Scientist: The target is a TfoX N-terminal domain-containing protein: MAYDEDLADRIRELIAGEPDVTEKKMFGGLAFLVGGNMSVAASGQGGLMVRVEPEDTDALVSKPHAQPFEMRGRAMQGWLRVEAEGVRTKRQLEPWVGRGVAYARSLPPKR

The starting design is an 81-residue minibinder: SPELMERAEKIADKLLDLMMAGKKDEAVAHLRANIETVAESKDFFQKLKGEAALYFLMPDGEAEEAGKAVLELLEEYERNN

Structure prediction before any mutation:
Amino acid sequence: MAYDEDLADRIRELIAGEPDVTEKKMFGGLAFLVGGNMSVAASGQGGLMVRVEPEDTDALVSKPHAQPFEMRGRAMQGWLRVEAEGVRTKRQLEPWVGRGVAYARSLPPKR
Amino acid sequence: SPELMERAEKIADKLLDLMMAGKKDEAVAHLRANIETVAESKDFFQKLKGEAALYFLMPDGEAEEAGKAVLELLEEYERNN
Repeated sequence: MAYDEDLADRIRELIAGEPDVTEKKMFGGLAFLVGGNMSVAASGQGGLMVRVEPEDTDALVSKPHAQPFEMRGRAMQGWLRVEAEGVRTKRQLEPWVGRGVAYARSLPPKR
Repeated sequence: SPELMERAEKIADKLLDLMMAGKKDEAVAHLRANIETVAESKDFFQKLKGEAALYFLMPDGEAEEAGKAVLELLEEYERNN
């Protein structure tokens, strides 16, 4: 399935200055990798997938429009989804993209 | 049947738990033992394949490898059946 191309473009603009960024098509979206580690993705169903430090997941999912990323009812620690309403503006999107990029950058580079 | 779907869902639930725990050999063995049950519904099988295709969301490299192995087995079964 496709991904949200407008959101992907907005992400590209926000991270244009970040070194070592690659894009990868994935099931249901387009992922942005920082140093080979996934940071954020533009979902095909709208909204943003964000990679965060696993211990921060519970606190971050309590923010407006944020929810756990779930598979079969299981919250995937280290991942959350922000609904399209929560990333409609640059002011809303920028902090979430920043969190994902910062976390991915903190990890050892993958090759 | 409702009973078949309940069994298939329980199989998939345990499969995900094993993948998340990084227990590759156990996850593969569990799926091999039950793959005919989860394949009875084409829709369910495709759903399970889609879930396994998200292996990169797993918590660590061992879980990621377990997810990749599960996806590979599902794809192999599909090619041969």

How does it sit on the target?

Colleague: All structures and binding effects here are computed, not measured. Binder helix 1 lies against a target loop, with E9, D13 and D17 pairing with its arginines, R72 and R74, while A12, L16 and M20 supply packing. On helix 3, E51 also pairs with R72, and L54, F56 and L57 meet a patch of target methionines and aromatics. Binder E64, on helix 4, reaches target K110.

Scientist: With that as the template, what do A12L, L16I and K47R do?

Colleague: This candidate scores far below it. Originally, binder A12 and K47 sit by target R72, and L16 lies against M71, R72 and R74. The mutant cannot be placed reliably, so its contacts offer no explanation.

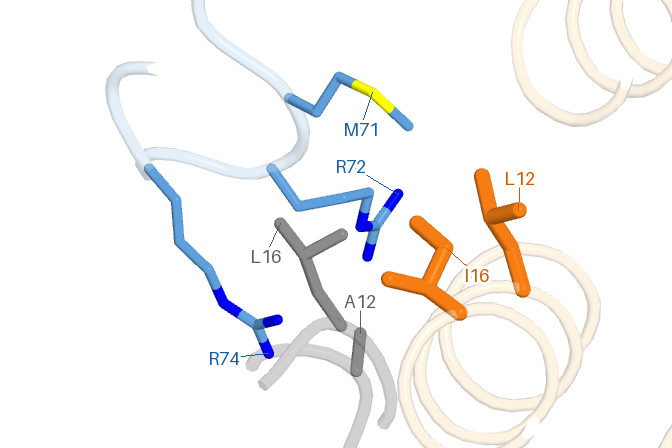
L16I and A12L beside target M71, R72 and R74, with old side chains gray, new ones orange and target residues blue. In every panel, a dashed line is a polar contact in that particular model; the discussion ignores those that don't recur across predictions.

Scientist: What about E9N in helix 1, with G50N and F56I in helix 3?

Colleague: The modelled interface improves, and this becomes the template. N9 hydrogen-bonds to target R72 in place of a salt bridge, N50 rests against F27, which glycine only grazed, and I56 gives up M26 and M38. Binder M58 gains F69 and a backbone hydrogen bond to R51, and binder D60 pairs with R51. These gains may outweigh the losses, but no single mutation can be credited.

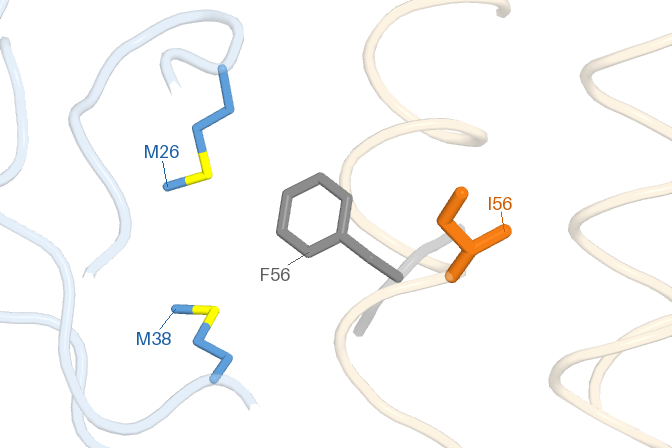
F56I with target M26 and M38.

Scientist: And N9V, L54D and M58S?

Colleague: They are predicted to destabilize the complex greatly, leaving no dependable placement. In the template, N9 bonds to target R72, while L54 and M58 together cover M26, M49, F69, M71, M76 and W79. A carboxylate and a small hydroxyl probably suit that greasy surface poorly.

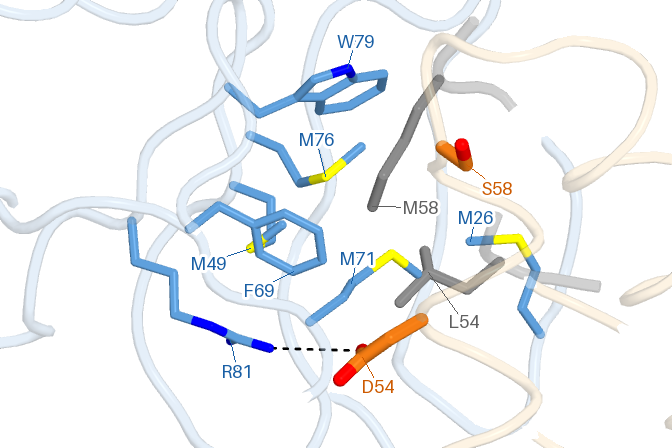
M58S and L54D among target M26, M49, F69, M71, M76 and W79.

Scientist: How do L16I and Y55F fare?

Colleague: The candidate is expected to be a weaker binder. Both residues keep target M71, but I16 loses R72 and R74, and F55 loses M76. Binder M58 also parts from R51, F69 and W79. Even conservative swaps seem able to disturb the fit.

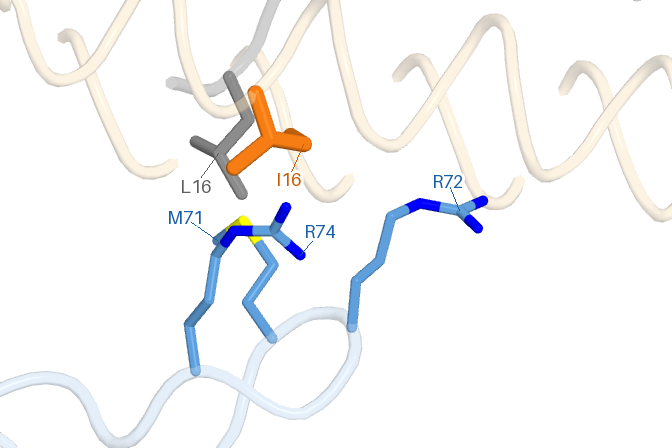
L16I beside target M71, R72 and R74.

Scientist: What happens with A12G and, in helix 3, F44Y?

Colleague: The prediction is about level, so the template stays. G12 nearly lets go of target R72, while Y44 makes a hydrogen bond to it that phenylalanine's ring cannot. Loss and gain may cancel.

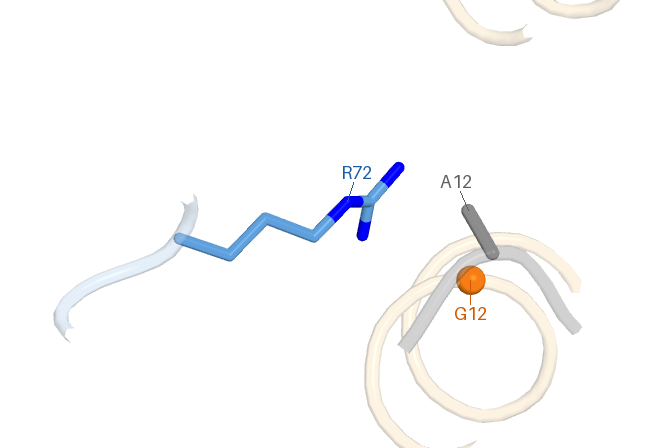
A12G next to target R72.

Scientist: And N50L with M58K?

Colleague: That pair scores far below the template, with no trustworthy bound arrangement. In the template, N50 meets target F27, and M58 meets F69, M76 and W79. Burying lysine's charge there could be costly, though N50L may contribute.

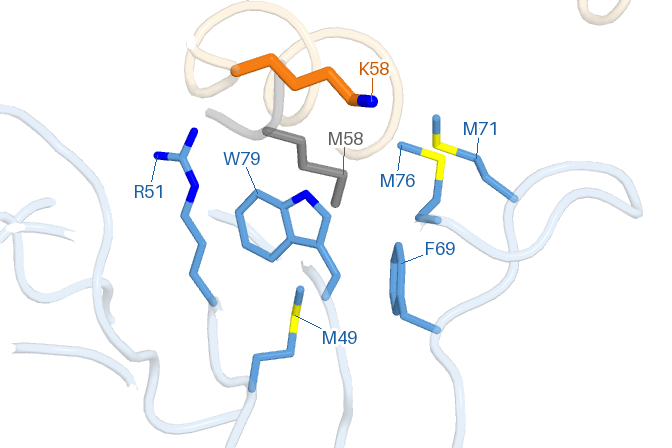
M58K among target M49, R51, F69, M71, M76 and W79.

Scientist: What of E6K in helix 1 and P59M in the loop after helix 3?

Colleague: They are predicted to stabilize the complex greatly, and both enter the template. Position 6 has no lasting target contact either way. Where proline only brushes target K110, M59 makes a backbone hydrogen bond. Binder L57 gains K24, and M58 gains M49 while losing its bond to R51. Removing proline may let the loop settle, but neither mutation is tested alone.

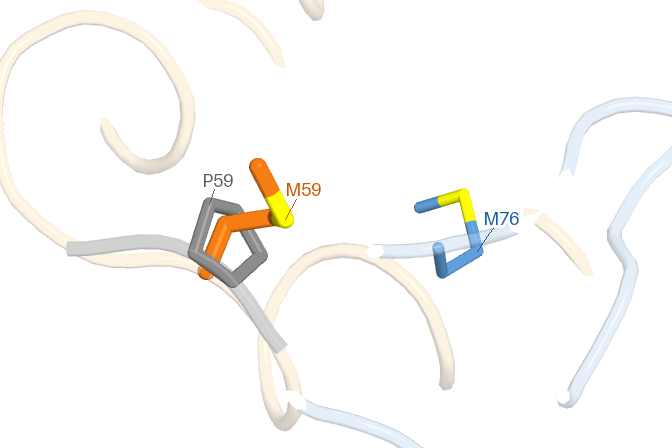
P59M with target M76.

Scientist: How about F44Q, M58Q and D60T?

Colleague: The modelled interface deteriorates sharply. Q58 keeps only target W79, dropping M49, F69 and M76. T60 loses the loop's salt bridges to R51 and K110, and Q44 loses a faint touch on R72. Lost packing and lost charge pairing probably both matter.

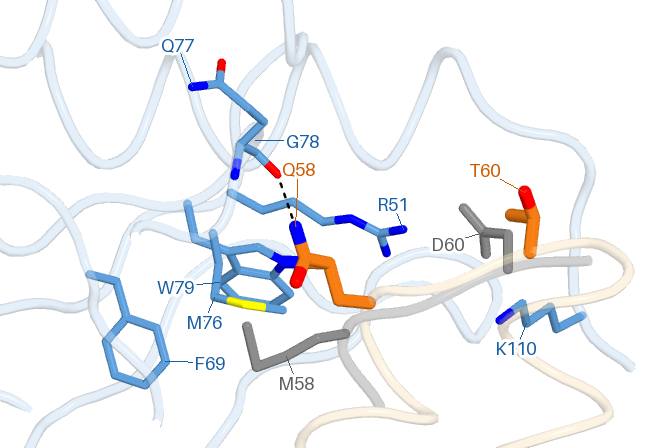
M58Q and D60T with target R51, F69, M76, W79 and K110.

Scientist: And A12L with L16K?

Colleague: A much weaker binder is expected. L12 still meets target R72, but K16 only skims M71, R72 and R74, and binder D13 loses its bridge to R74. A lysine beside these arginines plausibly brings repulsion where leucine brings packing.

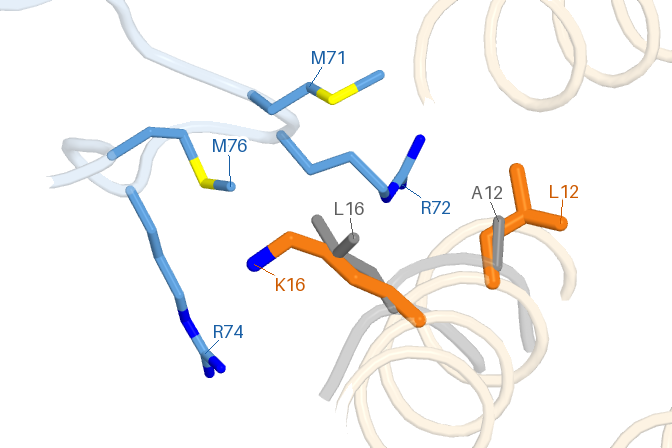
L16K and A12L near target M71, R72, R74 and M76.

Scientist: What do A12K, D17E and M59A give?

Colleague: A candidate that scores far below the template. In the template, A12 touches target R72, D17 pairs with R74, and M59 bonds to K110. Lysine may repel R72, but without a reliable model of the complex that is a guess.

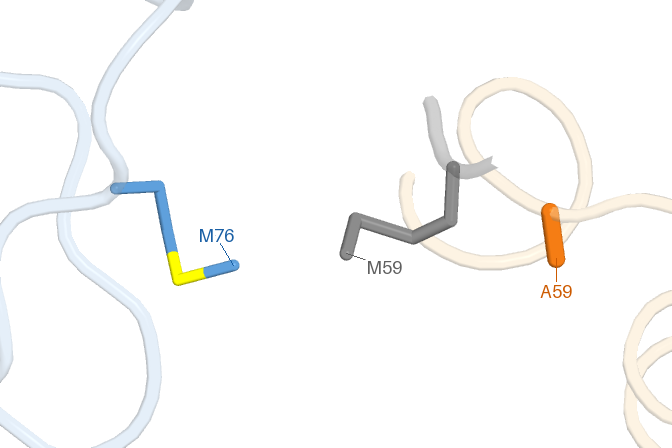
M59A with target M76.

Scientist: What about D17Y and M58F?

Colleague: They are predicted to destabilize the complex severely. Y17 lies against target R74 without the former salt bridge, and binder D13 loses R74 too. F58 keeps F69 and W79 but trades M49 and M76 for M38 and M71. The new packing apparently cannot make up for what is lost.

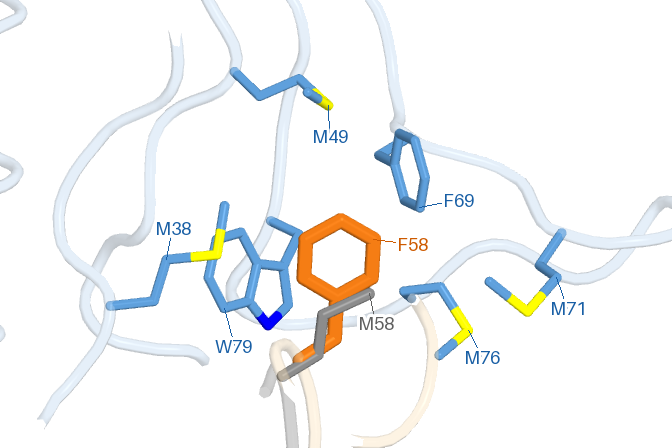
M58F among target M38, M49, F69, M71, M76 and W79.

Scientist: And L16W, D17E and E64D?

Colleague: The modelled interface deteriorates greatly. E17 and D64 keep their salt bridges to target R74 and K110, but W16 and binder D13 both lose R74. The bulky indole may fit this loop less well than leucine.

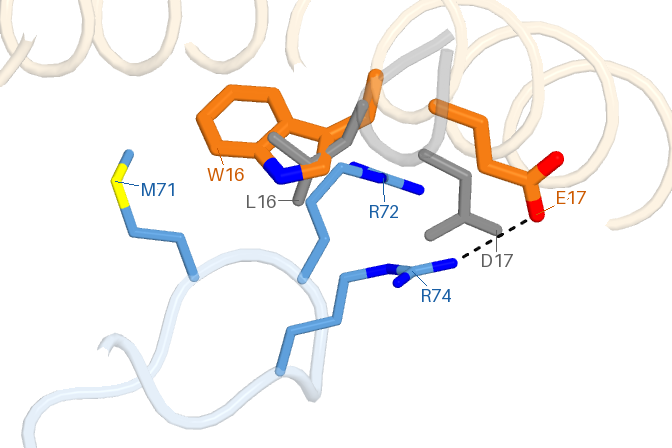
L16W and D17E beside target M71, R72 and R74.

Scientist: How does D13L with L57F compare?

Colleague: It scores below the template. L13 still touches target R74 but cannot form aspartate's salt bridges to R72 and R74. F57 keeps K24 and exchanges M26 for L33. The missing charge is a likely cause, though not an isolated one.

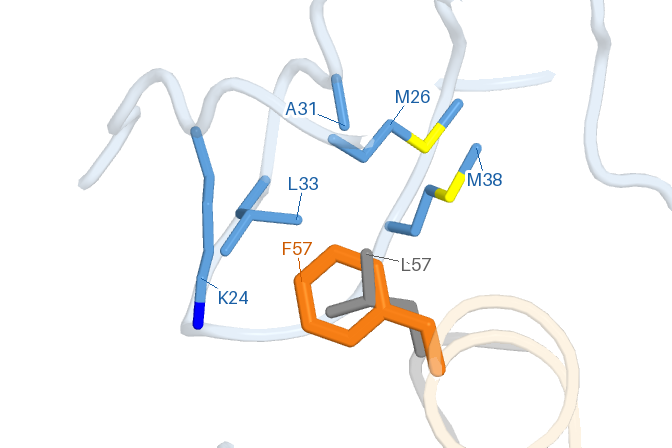
L57F with target K24, M26, A31, L33 and M38.

Scientist: And D13K with Y55M?

Colleague: This is expected to be a far weaker binder. M55 holds target M71 as tyrosine does, whereas K13 loses the arginine salt bridges and only grazes R72. Reversing the charge probably turns attraction into repulsion.

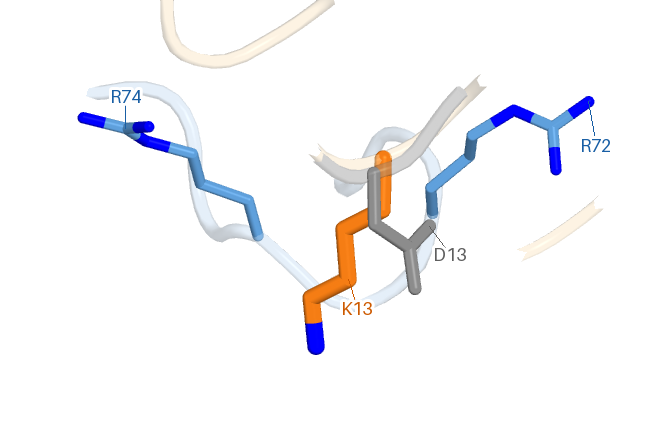
D13K near target R72 and R74.

Scientist: Where does a candidate with L16W, M58Y and E64D land?

Colleague: It scores far below the template. W16 again loses target R74. Y58 keeps M49 and W79 and picks up M38, but leaves F69 and M76, while the shorter D64 hardly reaches K110 this time. Large rings may fit poorly where leucine and methionine sit, though the three effects cannot be separated.

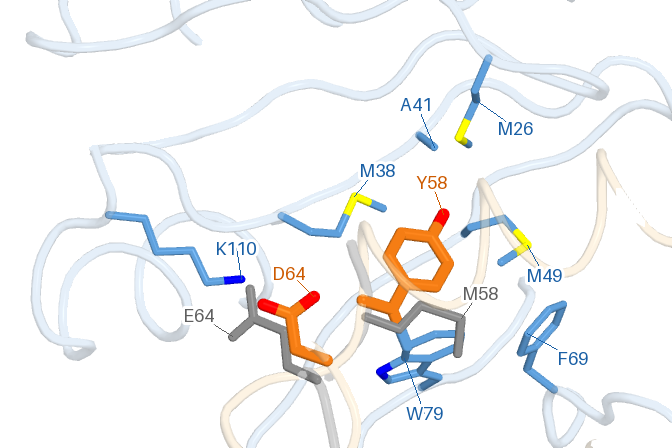
M58Y and E64D with target M38, M49, F69, W79 and K110.

Scientist: What follows from F44L, E51T and D60E?

Colleague: A large predicted destabilization. T51 meets target M71 instead of pairing with R72, and L44 loses a marginal contact with R72. E60 keeps R51 but misses K110, which suggests that length matters alongside charge.

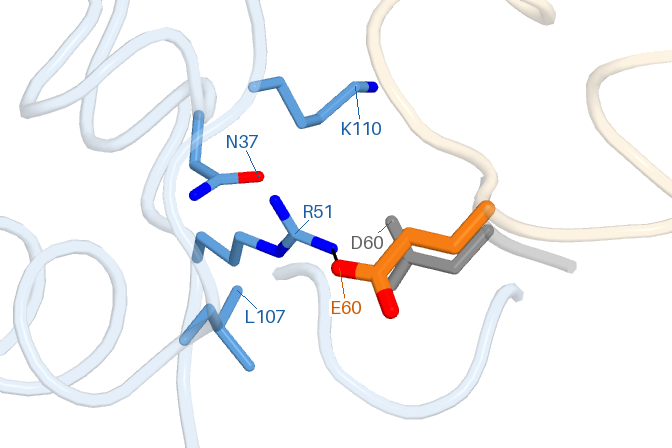
D60E with target N37, R51, L107 and K110.

Scientist: And D17E with two helix 2 mutations, D25K and V38L?

Colleague: Predicted binding is about unchanged, and the template stays. Positions 25 and 38 make no lasting contact before or after. E17 only brushes target R74, and binder D13 and L16 lose it, while binder M20 gains it. The contacts do not explain why those losses cost so little, but the R74 bridges seem not to be indispensable.

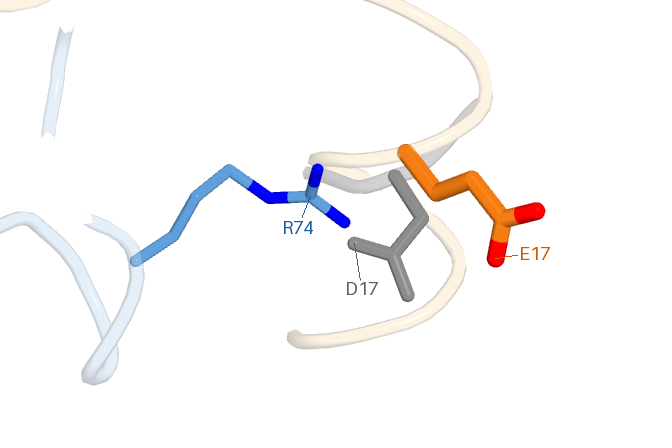
D17E beside target R74.

Scientist: What do E64A and E72K, both in helix 4, do?

Colleague: The candidate scores about level with the template and is not carried forward. A64 loses the salt bridge to target K110, and binder position 72 stays off the interface either way. That bridge may add little, perhaps because binder M59 and D60 also engage K110.

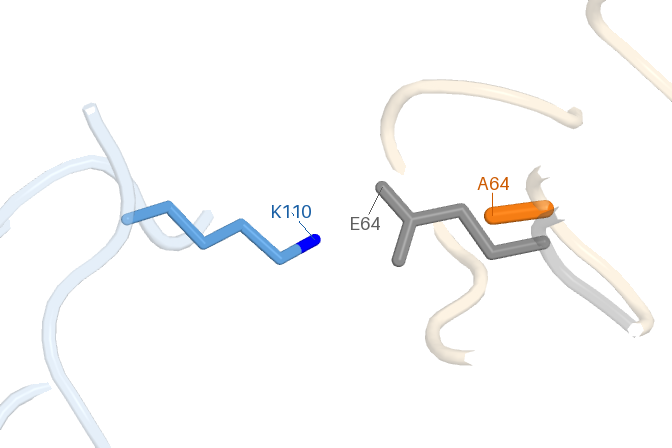
E64A near target K110.

Scientist: Which design comes out best overall?

Colleague: The one carrying E6K, E9N, G50N, F56I and P59M. It is expected to be a far stronger binder than the start, and its interface is modelled with confidence. Its sequence is: SPELMKRANKIADKLLDLMMAGKKDEAVAHLRANIETVAESKDFFQKLKNEAALYILMMDGEAEEAGKAVLELLEEYERNN

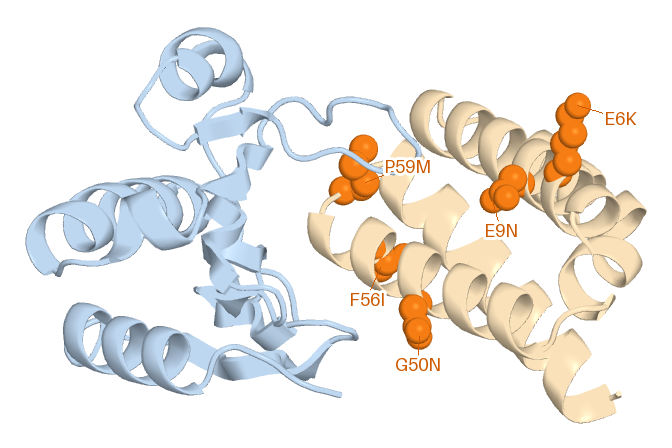
The whole final complex, with the target pale blue, the binder pale orange and side chains that differ from the start as orange spheres.

Scientist: So what does this target want from a binder?

Colleague: The mutations come in groups, so each position's role is an inference. Against the target's M71, R72 and R74 loop, the predictions favor acids at binder 13, 17 and 51, leucine at 16 and a small residue at 12, with N9 adding a hydrogen bond. On the methionine and aromatic patch they favor nonpolar, ring-free side chains at binder 54, 57 and 58, notably methionine at 58, flanked by N50 and Y55. In the following loop they favor methionine over proline at 59, and aspartate at 60 to reach both target R51 and K110. The acid at binder 64 looks optional.

They disfavor lysine at binder 12, 13 or 16 beside the arginines, extra bulk at 12 or 16, isoleucine at 16, charged or polar residues at 54 and 58, and aromatic rings at 58.